Client: A phenylalanine on one of the target's helices lies right against my minibinder. The target is a vitamin B12 dependent methionine synthase from Halalkaliarchaeum, possibly just one domain.

Target sequence: MGEIRRLEEIDIDLPVEEILNRPPFPKWMGSRHSEEKLRETVTELRPAVLADLDPRGMYRILETDGSGIGAYDPPDLLTDAEYVCSVIVTAGELSDGGDDGQQLFEEFVRDAVENVALTVLTETVGEEIRDVADANGWNTTRLFTPGDGGYDWPLANRKYVFETLPAEEIDVRLLDNGLNVPNKTISGVVGMGPDVTQVPGFHSCLGCPILPECDYADTSDLAPVTG

Starting binder: MTAEELVEKLERILDASNVPDYYEEIKKTARELLENITPESKEAVLRAALRAVKMLNRIPGYAPDPEVEELQAMMFEFMMQ

Modelled complex:
Amino acid sequence: MGEIRRLEEIDIDLPVEEILNRPPFPKWMGSRHSEEKLRETVTELRPAVLADLDPRGMYRILETDGSGIGAYDPPDLLTDAEYVCSVIVTAGELSDGGDDGQQLFEEFVRDAVENVALTVLTETVGEEIRDVADANGWNTTRLFTPGDGGYDWPLANRKYVFETLPAEEIDVRLLDNGLNVPNKTISGVVGMGPDVTQVPGFHSCLGCPILPECDYADTSDLAPVTG
Amino acid sequence: MTAEELVEKLERILDASNVPDYYEEIKKTARELLENITPESKEAVLRAALRAVKMLNRIPGYAPDPEVEELQAMMFEFMMQ
């Protein structure tokens, strides 16, 4: 409680088929030709992307009342939680292929593979956070990231995460414009406690304030978990 | 899929209320491309869209933004033509 936890060797298994099953790829695989081209390209890119990763994570659990989060006007689900957990996950500084003559299609696919890798890294850190919550008898919310269009928490309030975590210790920075450095970095907050409505994972649509009106909702996660 | 359809989608995403002011350079690029679309604009439009996708994906923290995911699908379809 209150102590900073660092993760510097985050192992992920990212087979080609798991990459292709994650957004944005399924919407691109509408024909056999498209599927064959994507599989070939992802197979070629995967080893270099994985070798380029330098994954690190950091999180800190604070009592909500002592955390300072109230000054940042967070989603109600966070202020209603007894504890809040600031989280940063980075894939590290990855190579930018756009200026070295790389083909447009390969650059486009590589960026998507890198985003899948960041998602899986973030889920892995989320599993550790969930294990800590389970050990204390707590439920957790989804990850709330300032700037997400799904709830009213402006990008500028990402500053809270960087005021509660010494991100420079894992080579992560917040720019004045609210962007993380390195580019493939996630920063946000998870609510925790015995009275929190449990969700299946960090990316659940459950608890999103625009869910009733959202045309893109993934409803597979809508069954809330209590207890 | 046409270059004009792709640029129009990009413009709609960039005009959303939660997009920070630093994206004005990308908005100017999209508007200039829309005014000057030719058959030879395909790569320029796709590179502008890719630059925008890379920047837009830095804002959400981690569920894919459905609007950006749709833009990416349009980009892919255009590339496969």

What surrounds that residue?

Consultant: That is target F108, in a hydrophobic patch with W28, L104 and F105 that the binder's third and fourth helices cover. Every structure and binding verdict here comes from computation, not experiment. Each variant is compared with the reference, the best design so far.

Client: What happens with binder swaps E43K, Y62K and Q72N?

Consultant: Predicted affinity is much lower. Binder K62 forms a salt bridge with target D221 but loses the tyrosine's contact with I186, and the shorter N72 only grazes target W28 and F108. The binder also shifts, so blame is hard to assign.

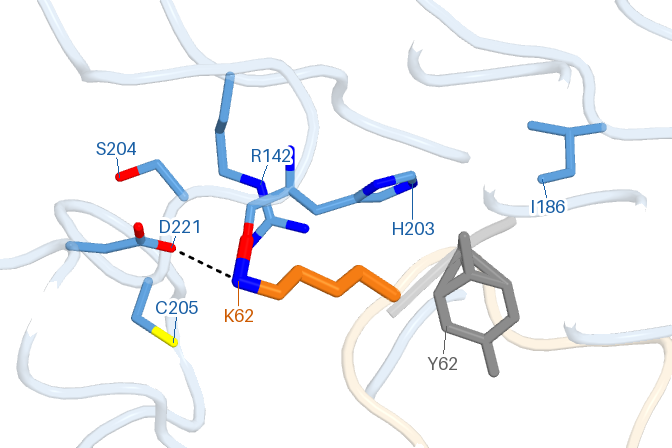
Y62K near target I186, H203 and D221, with the old side chain gray, the new one orange and target residues blue. Dashes in these pictures mark polar contacts in a single prediction; a bond that most other predictions lack is treated as absent in the text.

Client: And Y62H, Q72N and M79Y?

Consultant: This is a far poorer predicted binder. Binder Y79 keeps the methionine's partners, but H62 loses target I186, as lysine does. That hydrophobic neighbor may prefer tyrosine's larger ring, although both variants also contain Q72N.

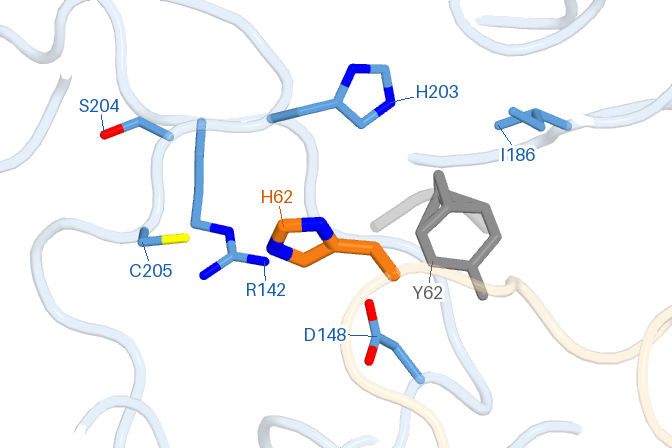
Y62H beside target I186 and H203.

Client: How about E43D, P66M and F76M?

Consultant: The combination is computed to be unfavorable. Binder F76 spans target W28, S34, L38, F105 and F108; methionine misses S34 and L38, perhaps filling the space less fully than a ring. Binder M66 trades target Y216 for E213.

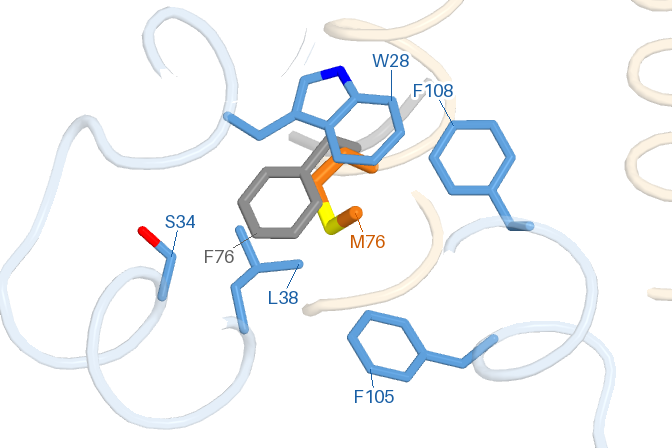
F76M among target W28, S34, L38, F105 and F108.

Client: What do L50A, R58S and E67V do?

Consultant: They leave predicted affinity far lower. Binder R58 lies against target L179 and hydrogen-bonds to N183 and the N180 backbone, which serine seems too short to manage. Binder A50 also gives up target E107 and F108, while position 67 has no lasting contact either way.

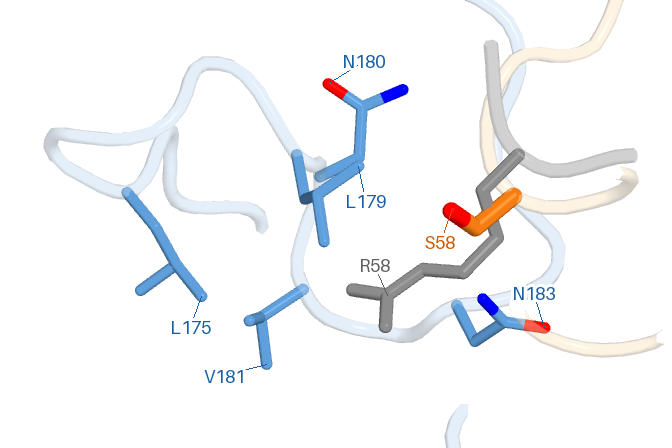
R58S facing target L179, N180 and N183.

Client: Suppose I make R47K, E69S and A73V?

Consultant: Predicted affinity is essentially unchanged, and the reference stays. Binder K47 still touches target L104 but lacks the salt bridge to E107, and S69 loosens contact with target P24 and K27. Those interactions appear dispensable.

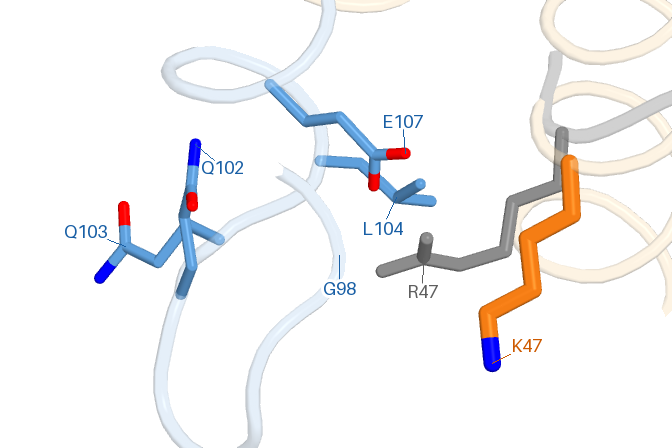
R47K near target L104 and E107.

Client: What about L46I, E67D and F76I?

Consultant: That set is computed to be strongly unfavorable. Binder I46 retains target L104, but I76 loses target S34 and L38. Binder M80 picks up both, evidently without compensating. Hydrophobicity alone may be insufficient at 76.

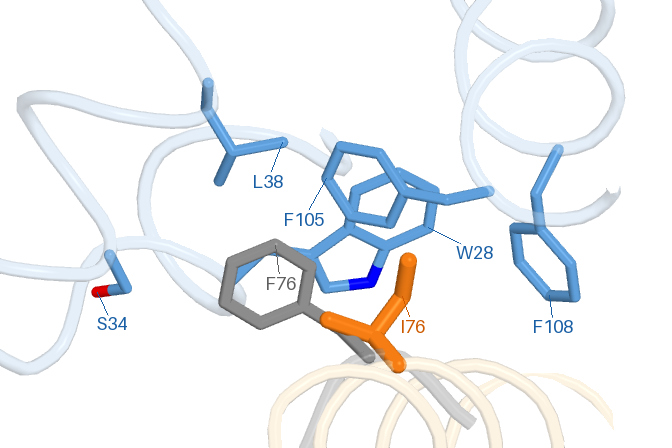
F76I among target W28, S34, L38, F105 and F108.

Client: And L46I with L50I and M80E?

Consultant: It is a much poorer predicted binder. Both isoleucines keep their partners, while binder E80 replaces packing against target H33 and K37 with a salt bridge to K37. A charge bordering the hydrophobic patch may be costly, though L46I could also contribute.

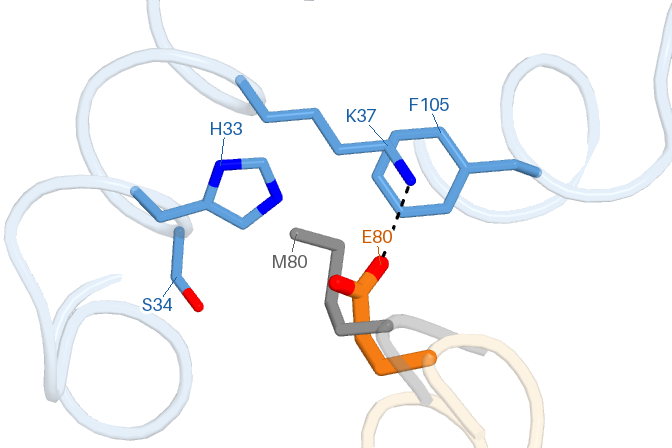
M80E beside target H33 and K37.

Client: How do N18D, L50I and E69D fare?

Consultant: Predicted affinity is about level, so none is kept. Binder D69 gains a salt bridge to target K27 and a hydrogen bond to Y216, but approaches the like-charged D215, possibly offsetting them. Binder I50 still reaches target F108 and appears tolerated.

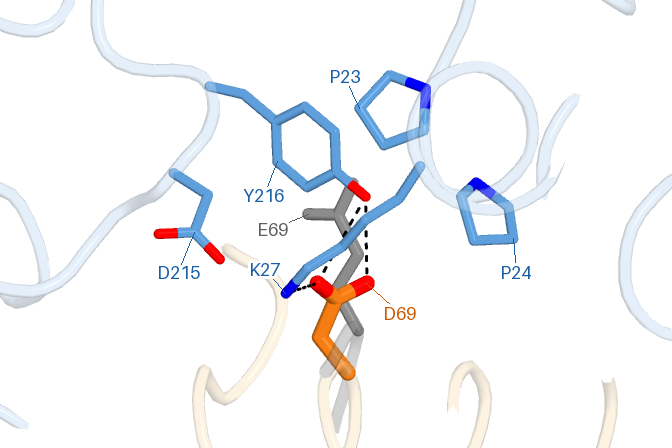
D69, from the E69D swap, near target K27, D215 and Y216.

Client: What follows from E43V, K54N and R58K?

Consultant: Much lower predicted affinity. Binder N54 loses the salt bridges to target D96 and E107. Binder K58 stays positive and touches target N183, but makes none of arginine's hydrogen bonds, suggesting that the guanidinium group matters beyond its charge.

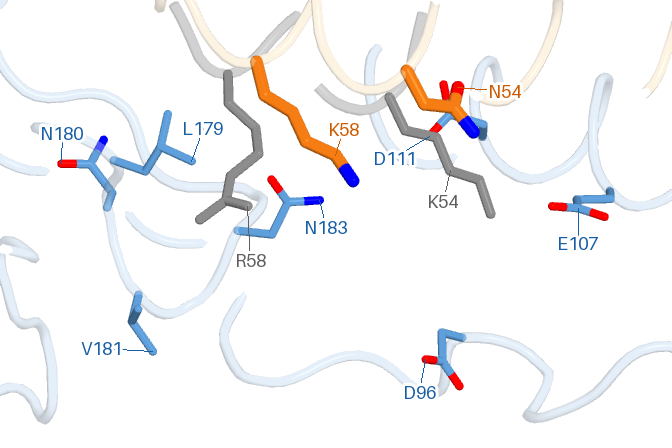
R58K and K54N with target D96, E107, L179, N180 and N183.

Client: What if I use N18R, Q72W and F76Y?

Consultant: Together they are computed to be highly unfavorable. The binder moves, its W72 meets target W28 and D111, and its Y76 loses target S34, L38 and F108. Two enlarged rings may crowd the patch. Binder R18 adds contact with target G149.

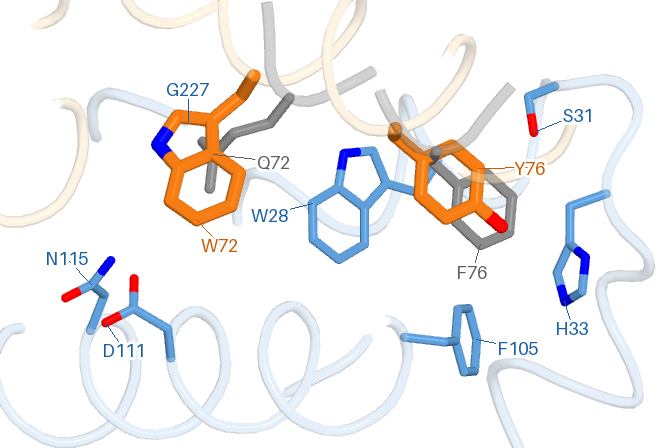
F76Y and Q72W near target W28, F105 and D111.

Client: And L50I, R58P and M75Y?

Consultant: They make a far poorer predicted binder. Binder Y75 keeps target F108, but P58 has no stable partner and the binder repositions. Proline lacks arginine's hydrogen-bond donors and may also distort the helix.

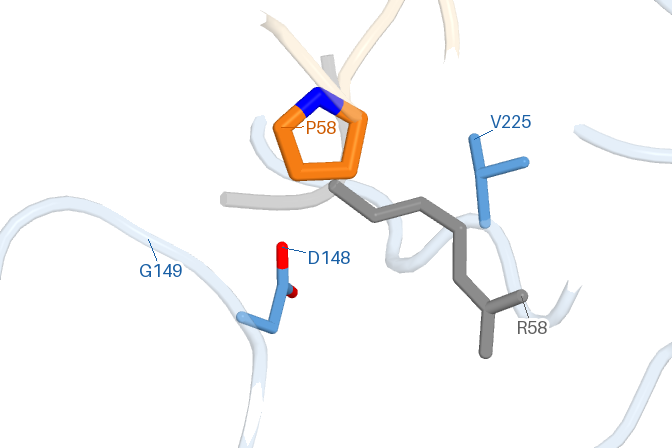
R58P near target D148, G149 and V225, with the old binder overlaid on the new pose.

Client: What about R58V, G61R and M79H?

Consultant: Predicted affinity is again far lower. Neither V58 nor R61 on the binder holds a target contact, so the new arginine does not stand in for the old. Binder H79 loses target L104, and the pose changes.

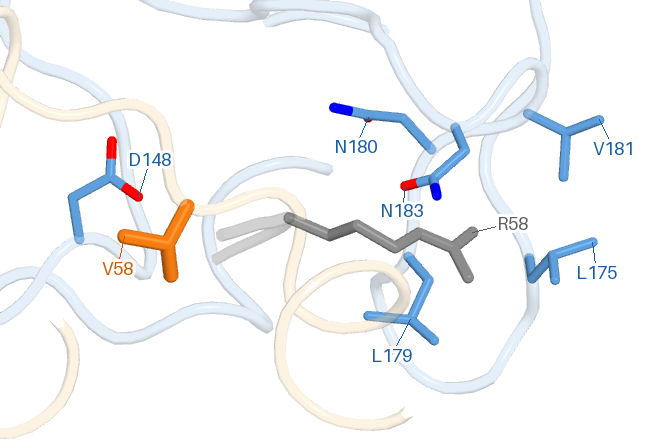
R58V opposite target L179, N180 and N183.

Client: How do P60N, A63S and M75I compare?

Consultant: They give a better predicted binder, which becomes the reference. Binder N60 makes a backbone hydrogen bond to target T145, and S63 hydrogen-bonds to T145 and D148, while I75 retains target F108. Pairing with that polar loop plausibly helps, even as binder R58 loses its bond to target N180, but no swap is tested alone.

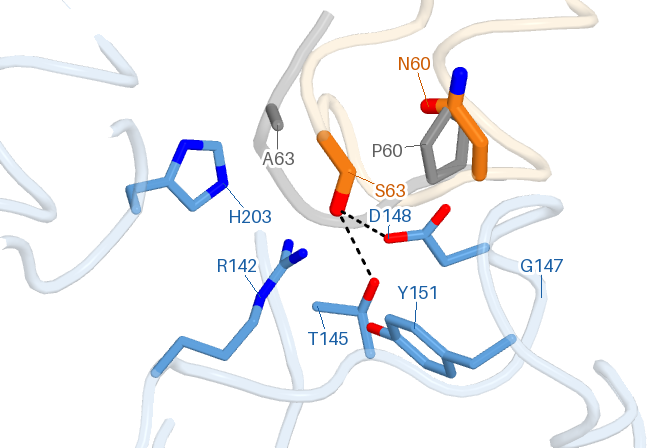
A63S and P60N beside target T145 and D148.

Client: On that reference, what about Y22W, S63F and F76Y?

Consultant: Predicted affinity is lower, so the reference stands. Binder F63 touches target R142, D148 and H203 but forfeits serine's hydrogen bonds, and W22 loses target L155 and a hydrogen bond to N177's backbone. Binder Y76 stays seated and hydrogen-bonds to target S34, so the cost may lie with the other swaps.

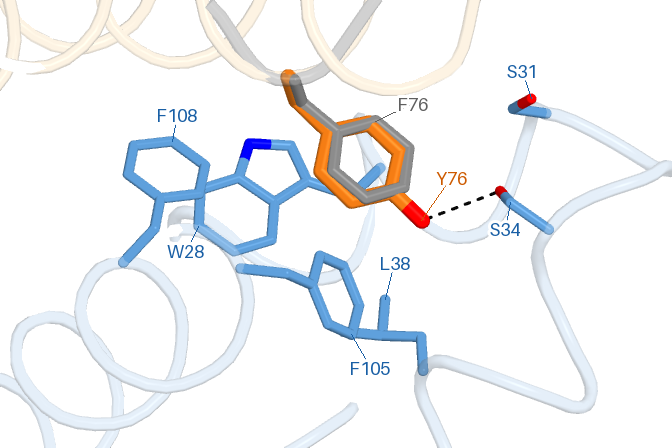
F76Y among target W28, S31, S34, L38, F105 and F108.

Client: And Q72E, A73F and M79L?

Consultant: These are computed to be favorable and are carried forward. Where alanine only brushes target W28, binder F73 rests against it and K27, a plausible source of the gain. Binder L79 keeps target L104, F105 and F108. Binder E72 touches as lightly as N72 does, so weaker contact there cannot by itself explain the earlier losses.

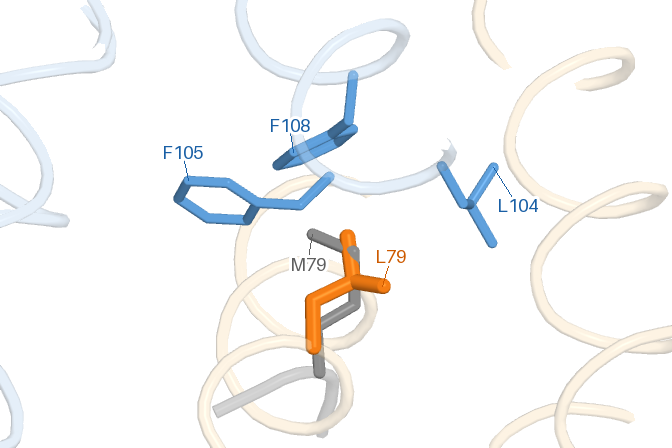
M79L against target L104, F105 and F108.

Client: Which design is best overall?

Consultant: That last variant, combining P60N, A63S, Q72E, A73F, M75I and M79L. It is a better predicted binder than the start, with a confidently modelled interface.

Final binder: MTAEELVEKLERILDASNVPDYYEEIKKTARELLENITPESKEAVLRAALRAVKMLNRINGYSPDPEVEELEFMIFEFLMQ

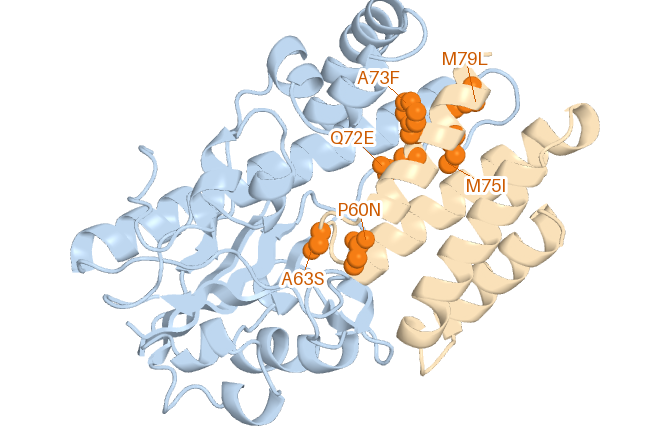
The final complex, with the target pale blue, the binder pale orange and side chains that differ from the start as orange spheres.

Client: So what does this target want?

Consultant: The predictions favor hydrophobic cover for target W28, L104, F105 and F108: binder F76 at the center, aliphatic residues at 46, 50, 75 and 79, an aromatic at 73 and methionine at 80. Along the rest of the site, they favor binder R58 hydrogen-bonding to target N180 and N183, Y62 against I186, K54 beside D111, and a small polar residue at 63 by D148.

They argue against replacing binder R58, Y62 or F76, or putting an acid at 80, and added salt bridges bring no evident predicted gain. Since the swaps all come in groups, each single-position preference remains an inference.